A nanobody against the SET domain of Dictyostelium Set1

Our starting design is a 121-residue nanobody, modelled with all three of its CDR loops against the SET domain of the histone-lysine N-methyltransferase Set1 from Dictyostelium discoideum.

Here is the target: KRIKFERSDIHDWGLFAMETISAKDMVIEYIGEVIRQKVADEREKRYVKKGIGSSYLFRVDDDTIIDATFKGNLARFINHCCDPNCIAKVLTIGNQKKIIIYAKRDINIGEEITYDYK

And here is the starting nanobody: QVQLQESGGGLVQPGGSLRLSCAASGRSISIYEMSWFRQAPGKEREFVATASPGGGSTFYADSVQGRFTVSRDNAKNTVYLQMNSLKPEDTAVYYCAILLRYGGRNRAGYWGQGTQVTVSS

Computed backbone of the complex, before any changes:
Amino acid sequence: KRIKFERSDIHDWGLFAMETISAKDMVIEYIGEVIRQKVADEREKRYVKKGIGSSYLFRVDDDTIIDATFKGNLARFINHCCDPNCIAKVLTIGNQKKIIIYAKRDINIGEEITYDYK
Amino acid sequence: QVQLQESGGGLVQPGGSLRLSCAASGRSISIYEMSWFRQAPGKEREFVATASPGGGSTFYADSVQGRFTVSRDNAKNTVYLQMNSLKPEDTAVYYCAILLRYGGRNRAGYWGQGTQVTVSS
Repeated sequence: KRIKFERSDIHDWGLFAMETISAKDMVIEYIGEVIRQKVADEREKRYVKKGIGSSYLFRVDDDTIIDATFKGNLARFINHCCDPNCIAKVLTIGNQKKIIIYAKRDINIGEEITYDYK
Repeated sequence: QVQLQESGGGLVQPGGSLRLSCAASGRSISIYEMSWFRQAPGKEREFVATASPGGGSTFYADSVQGRFTVSRDNAKNTVYLQMNSLKPEDTAVYYCAILLRYGGRNRAGYWGQGTQVTVSS
């Protein structure tokens, strides 16, 4: 197993490398429900109305969002960092657009997996 | 203000099973990521399992994968941890918590009081 959910510091939890990951390697796909903008807007309103701060919506393009809130994988737990070791890219595979998280640089065992949410 | 109360802990022989419950009050848990953690004496609290709001996604620590099952009943505002094939290494206080995202970081909050699980060898 390449990554593990572990304690990041006193209050935070994140994903950590369990093996060396080379620059430009795929780390993990950001998996979730593929939904249209209109559905995403409706869901986001519901999330806000219920008063929680957690949102796992990832924009793919102008009309396509991946919502990992209800269905997804460990990628939804990757923490933000302004100087990250990973980057998210949109790839078209077959007739589907996917979000793939790639290593920006070599990642050592024990390093936290991060990307810039912006 | 949500309150979480764990129950179902106890003493069990190796190879046995227990089912833990985490009853929530004060707020519906239907839209929250609900997680289980544990802490053995002299050790840091560690992640055990988590369930997405709808229960469609679950994840487990490697040490419990295949033996533990997390589930939820949103109508009863309750989360469960079915623990099978228990080992002495599973001895710990088990805590229920809500996993939240603040400022792009994951934090566990709204901890319950915990329930003791003891697996005697």

Numbering runs sequentially along each chain, without an antibody scheme. Every structure and outcome here comes from computation, and none from experiment.

In CDR1, Ile31 and Tyr32 lean on the target's Ile52, while Glu33 forms a salt bridge with its Arg76. CDR2 covers the target's surface from Thr69 to Phe77. CDR3 reaches from the target's Tyr56 past Asn79 to Asp12, and the framework residues Phe37 and Phe47 rest on the target's Trp13. This design is our first lead, and each new design is made from the current lead and compared with it.

1. We begin with E33Y/L99I, which is predicted to impair binding severely. In the lead, Glu33 pairs with the target's Arg76, and Leu99 in CDR3 lies against the target's Phe5 and Phe77. Tyrosine removes the charge, and isoleucine branches closer to the backbone. Either could matter, but the model cannot place this design reliably, so we have no new contacts to inspect.

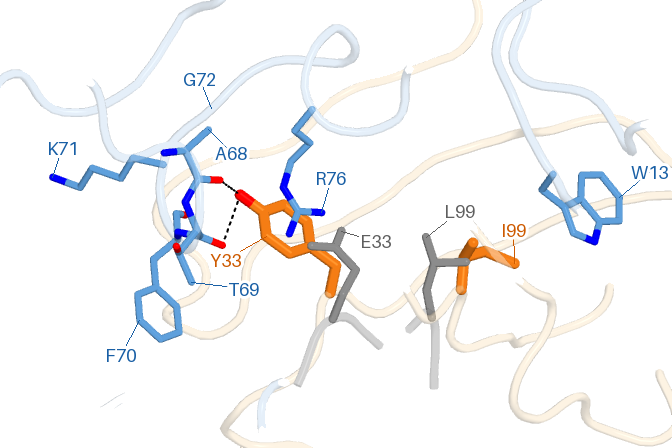
E33Y/L99I near the target's Trp13, Phe70 and Arg76, with old side chains gray, new ones orange and target residues blue, as in all the close-ups. Only one of the repeated predictions is pictured each time, with dashes for its possible hydrogen bonds; some don't hold up in repeat predictions, and the text doesn't count them.

2. S52N/R101W also underperforms badly in silico. Ser52 in CDR2 hydrogen-bonds to the backbone of the target's Phe70. Arg101 in CDR3 lies along the target's Tyr56 and bonds to its Tyr117 and Arg76 backbone. A rigid tryptophan may be unable to copy that flexible reach, though with no dependable pose this remains a guess.

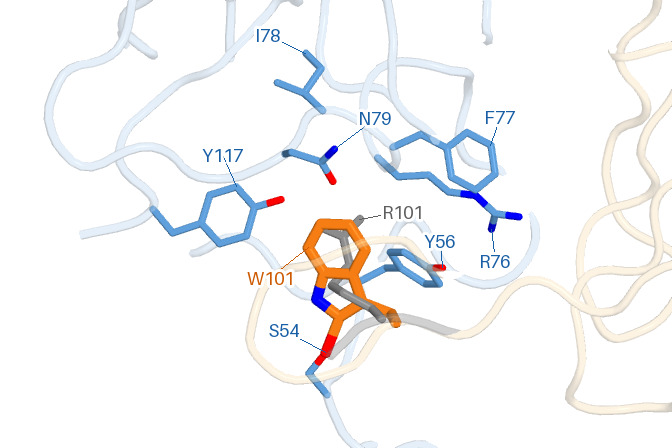
R101W among the target's Ser54, Tyr56, Arg76 and Tyr117.

3. With S57L/R101I/N106R, we get a predicted loss. In CDR2, Leu57 trades a hydrogen bond to the target's Gly72 for packing. Ile101 keeps only the contact with the target's Tyr56. Arg106 in CDR3 retains asparagine's backbone bonds to the target's Trp13 and Asn79, but loses its side-chain bond to Asn79. The missing polar contacts plausibly explain the loss, without singling out one mutation.

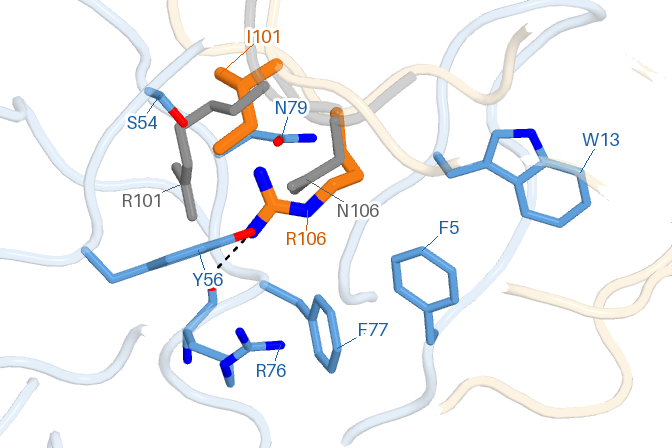
N106R and R101I beside the target's Trp13, Tyr56, Phe77 and Asn79.

4. S52Y/R107N/A108P is far less likely to bind, by the model, and yields no trustworthy pose. It puts a large ring where Ser52 meets the target's Phe70, removes the charge that pairs CDR3's Arg107 with the target's Asp12, and restricts the backbone where Ala108 grazes the target's His11. Any of these could be responsible.

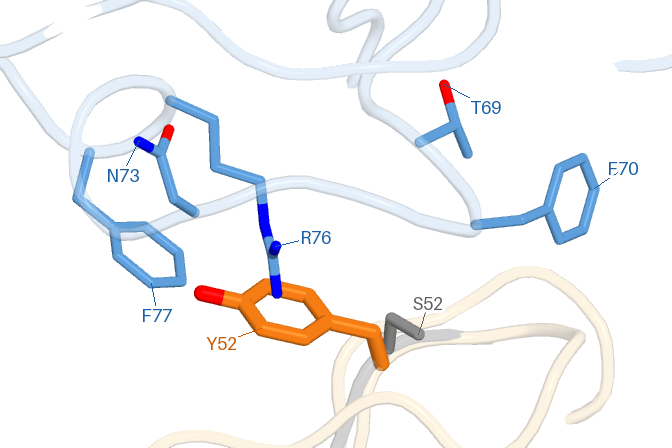
S52Y laid onto the earlier design's pose, near the target's Thr69, Phe70 and Arg76.

5. Next comes N106R/R107S, much inferior by the score. Asn106 bonds to the target's Trp13, Phe77 and Asn79, right beside the salt bridge from Arg107 to the target's Asp12. Moving the arginine one place along preserves the net charge, yet no convincing complex emerges. Where the charge sits may matter more than the total.

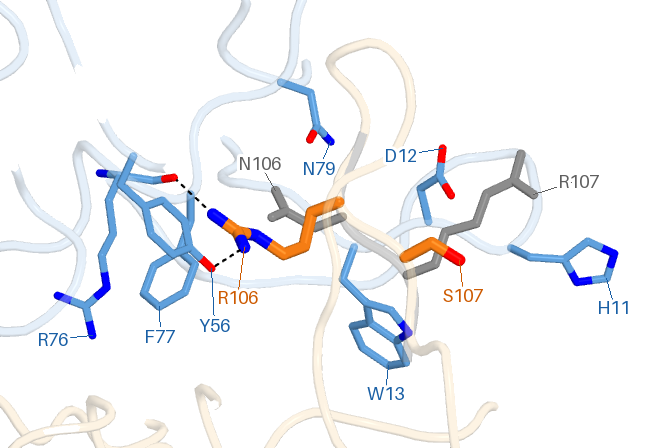
N106R/R107S by the target's Asp12, Trp13, Phe77 and Asn79.

6. L99S/R101M brings a large predicted loss, again without a settled pose. Serine offers little of leucine's hydrophobic surface to the target's Phe5 and Phe77. Methionine is long, but lacks the group with which arginine donates hydrogen bonds. We cannot separate the two effects, and the starting design remains the current lead.

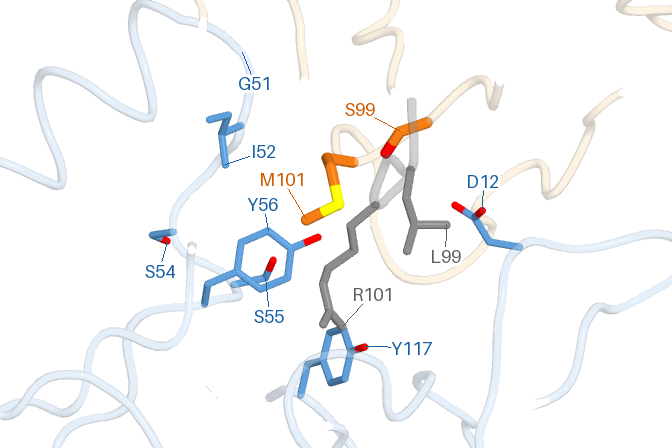
R101M/L99S with the target's Ser54, Tyr56 and Tyr117.

7. G56A/Y102R is predicted to improve binding. In CDR2, where glycine only brushes the target, alanine's methyl group rests on the target's Lys71. Position 102 in CDR3 makes no lasting contact as either residue, but its neighbors Leu100 and Arg101 now engage the target's Ile52, and the framework's Glu44 pairs with the target's Arg7. The benefit may therefore be partly indirect. Both mutations carry forward.

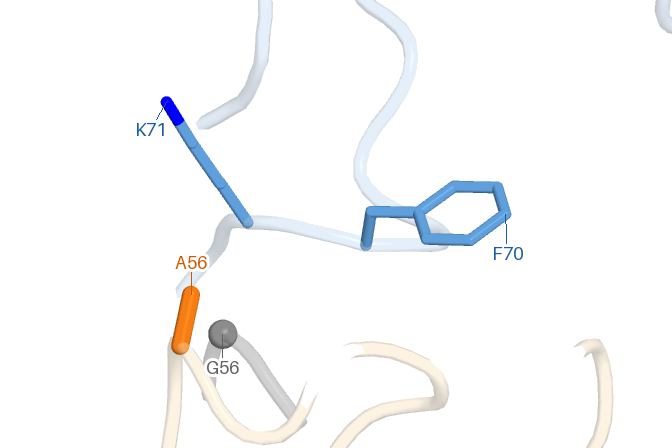
G56A next to the target's Phe70 and Lys71.

8. N106H, a single mutation, outperforms the current lead in silico. Histidine keeps asparagine's hydrogen bonds to the target's Trp13, Tyr56, Phe77 and Asn79. It adds packing against Tyr56 and a bond to the Arg76 backbone, although the new CDR3 contacts with the target's Ile52 disappear. A polar ring seems well suited to a site that offers both aromatic surfaces and hydrogen-bond partners. This becomes the current lead.

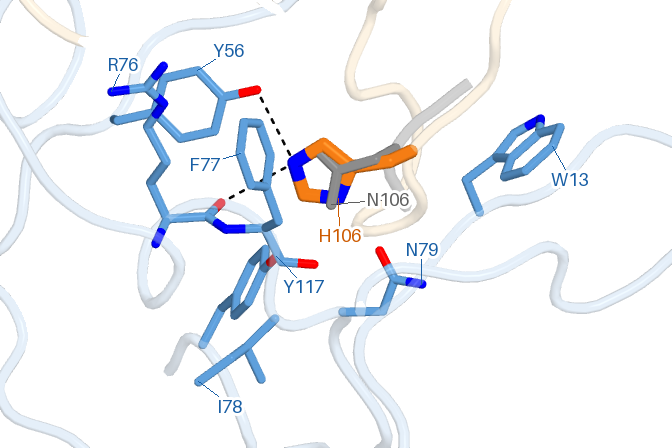
N106H among the target's Trp13, Tyr56, Arg76, Phe77 and Asn79.

9. At the same position, H106T is predicted to impair binding. Threonine still bonds to the target's Trp13 and Asn79 and now touches its Phe5, but gives up Tyr56, Arg76 and Phe77. It is probably too short to span the site, so we keep histidine.

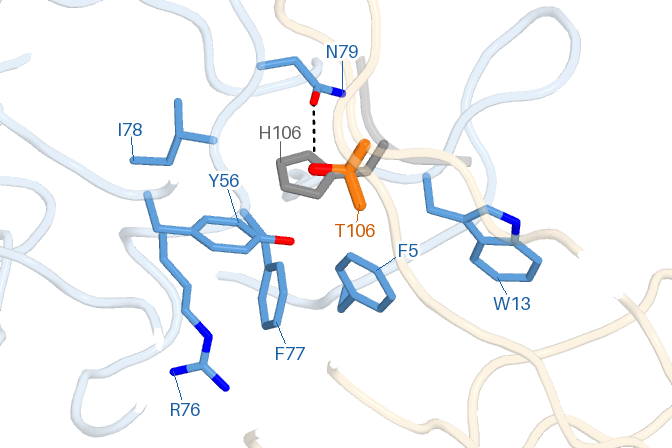
H106T with the target's Phe5, Trp13, Tyr56, Phe77 and Asn79.

10. I31T/S52V gives a predicted gain. Thr31 preserves isoleucine's packing on the target's Lys50 and Ile52, and adds hydrogen bonds to the backbone of its Gly51 and Gly53. A small polar residue makes sense beside a glycine-rich loop, whose backbone is exposed. Val52 still packs against the target's Phe70, while the nanobody's Ser57 takes over the hydrogen bond there. Neither mutation is tested alone, and both enter the current lead.

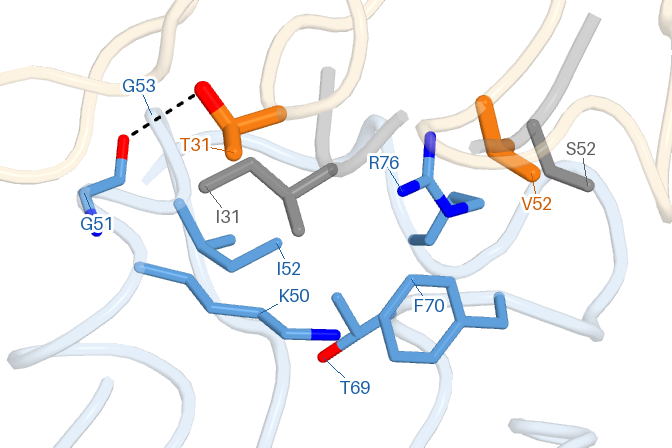
I31T/S52V near the target's Gly51, Ile52, Gly53 and Phe70.

11. E33P/L100D falls far behind by the score, with no reliable placement on the target. Proline cannot replace glutamate's salt bridge to the target's Arg76. Aspartate puts a charge where Leu100 in CDR3 rests on the target's Gly53. As in design 1, the acid at position 33 is gone, but again a second mutation clouds the cause.

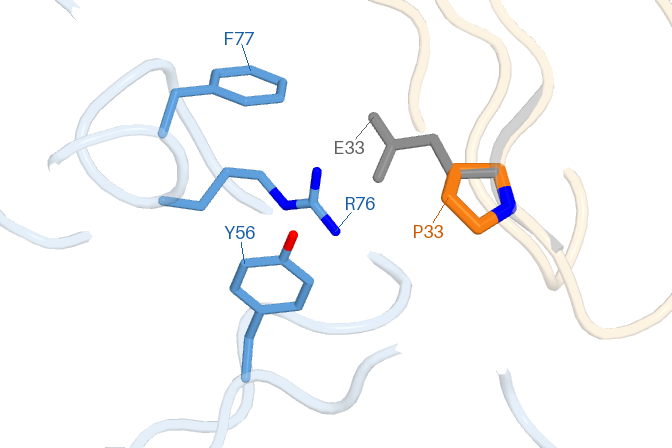
E33P laid onto the earlier design's pose, beside the target's Tyr56, Arg76 and Phe77.

12. Y32S/V52D/R102F is much less likely to bind, by the model. In the current lead, Tyr32 lies against the target's Gly53 and Arg102 bonds to that residue's backbone. Neither replacement holds a stable contact, and Thr31 loses its bonds to the same loop. Asp52 still touches the target's Phe70, a poor partner for a negative charge. Both changes in the interface could contribute.

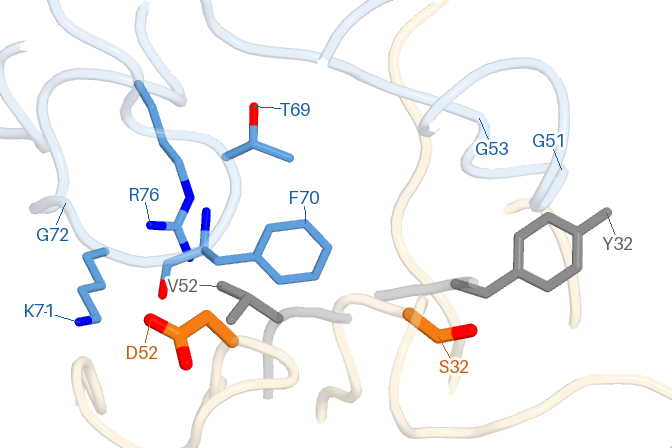
V52D/Y32S with the target's Gly51, Gly53, Phe70 and Arg76.

13. For V52I/L99R, the result is a steep predicted loss, and the model finds no firm pose. Isoleucine adds just one carbon beside the target's Phe70, whereas arginine brings length and charge to leucine's place against the target's Phe5 and Phe77. The latter is the likelier culprit on chemical grounds, but is not isolated here.

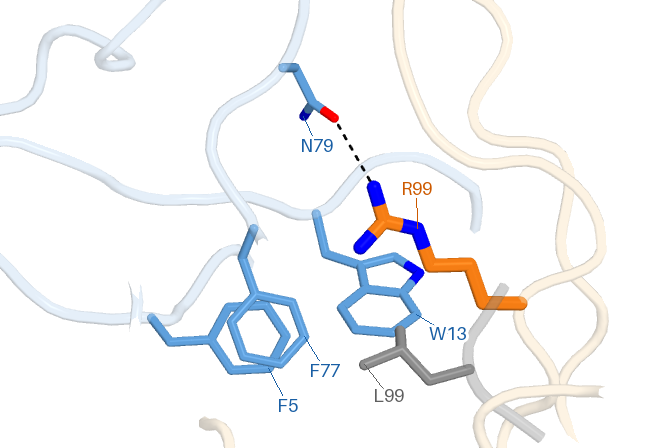
L99R near the target's Phe5, Trp13, Phe77 and Asn79.

14. E33D leaves predicted binding essentially unchanged. The shorter acid still forms the salt bridge with the target's Arg76, and CDR2 adjusts around it, with Val52 now touching that arginine too. Either length of acid appears to serve. The current lead keeps its glutamate.

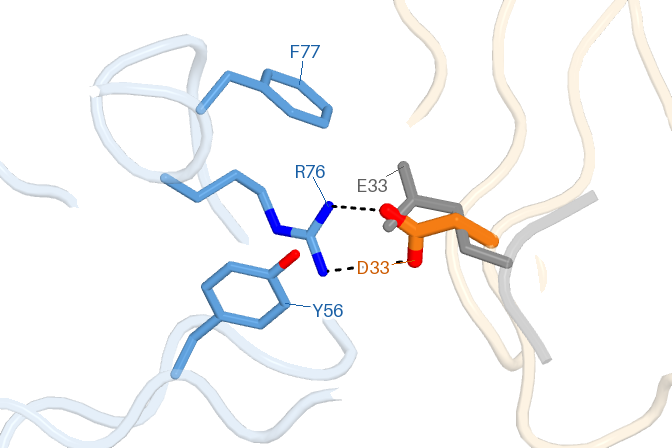
E33D beside the target's Tyr56, Arg76 and Phe77.

15. R107Q/A108Y underperforms by a wide margin in silico. Tyr108 keeps alanine's backbone bond to the target's His11 and adds packing on its Phe5 and Trp13. Gln107 touches the target's Asp12 but cannot form a salt bridge, and over in CDR1, Thr31 loses its hydrogen bonds. The extra aromatic contact apparently fails to offset these losses.

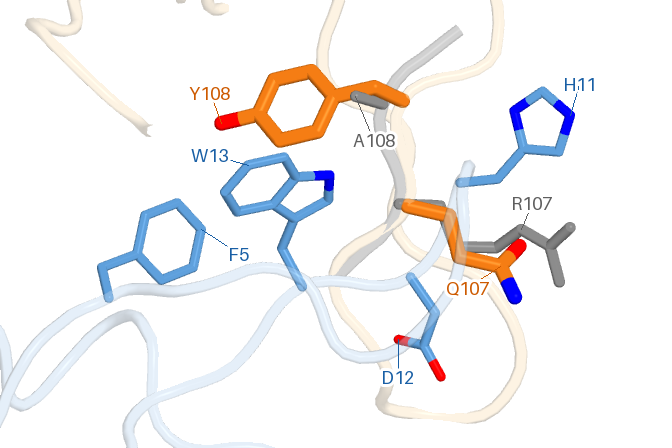
A108Y/R107Q against the target's Phe5, His11, Asp12 and Trp13.

16. R105K/R107A is predicted to impair binding sharply. Both CDR3 arginines pair with the target's Asp12, and Arg105 also reaches its Glu112. Lysine keeps a positive charge yet makes neither bridge, and both replacements only skim the surface. Thr31 again loses its bonds, suggesting that changes at this end of CDR3 can shift how the whole nanobody sits.

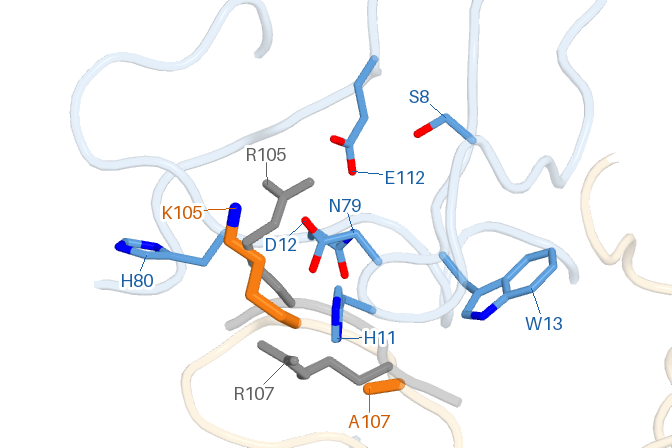
R105K/R107A near the target's Asp12, Asn79, His80 and Glu112.

17. Y32F/E33D/A56G is superior by the score. Phe32 lies on the target's Gly53 as tyrosine did, Asp33 keeps the bridge to the target's Arg76, and the restored Gly56 grazes the target's Phe70 much as alanine did. CDR2 adjusts as it does with E33D alone, which is neutral, so the contacts do not explain the gain. All three mutations pass into the current lead.

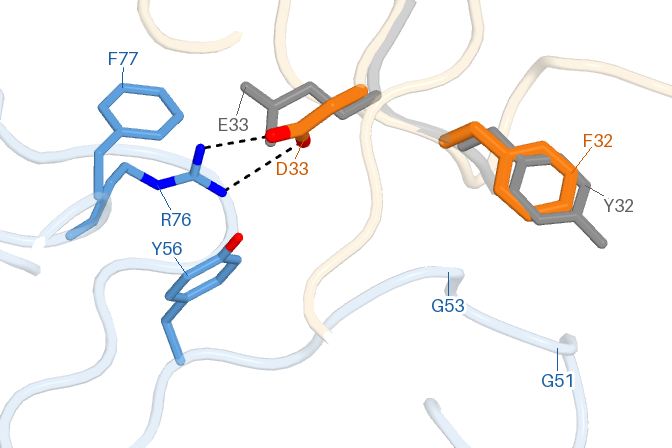
E33D and Y32F with the target's Gly53, Tyr56, Arg76 and Phe77.

18. T31F/H106G produces a large predicted loss. Phe31 spreads over the target's Arg46, Tyr47, Lys50, Ile52 and Phe70, but forfeits threonine's hydrogen bonds. Gly106 retains only the backbone bonds to the target's Trp13 and Asn79, and Leu99 slips off the target's Phe77. Broader packing at one position does not seem to make up for these specific interactions.

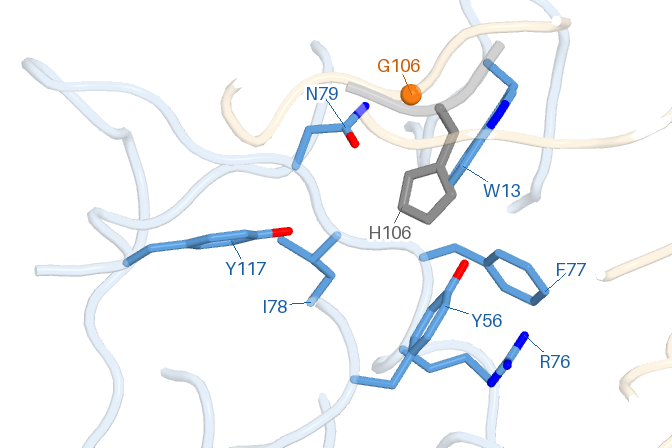
H106G among the target's Trp13, Tyr56, Phe77 and Asn79.

The best design overall is therefore number 17, which carries I31T/Y32F/E33D/S52V/Y102R/N106H relative to the start. It shows a large predicted gain over that design, and the model is confident of its interface.

Here is its sequence: QVQLQESGGGLVQPGGSLRLSCAASGRSISTFDMSWFRQAPGKEREFVATAVPGGGSTFYADSVQGRFTVSRDNAKNTVYLQMNSLKPEDTAVYYCAILLRRGGRHRAGYWGQGTQVTVSS

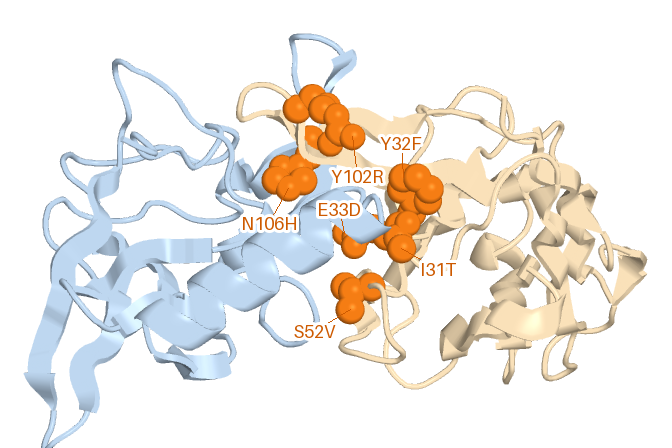
The whole final complex, with the target pale blue, the nanobody pale orange and side chains that differ from the start as orange spheres.

So what does this target want from a binder? In CDR3, the predictions favor histidine at 106, whose polar ring spans the target's Tyr56, Phe77 and Asn79. This is the clearest preference, since single mutations establish it. They also favor arginines at 105 and 107 facing the target's Asp12, arginine at 101 along its Tyr56 and Tyr117, and leucine at 99 against its Phe5 and Phe77. The framework phenylalanines at 37 and 47 cover the target's Trp13 and are never varied.

Elsewhere, the predictions favor either acid at 33 for the target's Arg76 and a compact, uncharged residue at 52 against its Phe70. Along the target's loop from Gly51 to Gly53, they favor threonine at 31 and arginine at 102 to bond with the backbone, and an aromatic ring at 32 to lie against it.

They disfavor removing the salt bridges, shrinking position 106, putting polar residues at 99, placing bulk or charge at 52, and trading hydrogen bonds for extra packing. Most of these warnings come from designs with several mutations, so they apply more firmly to the combinations than to any one residue.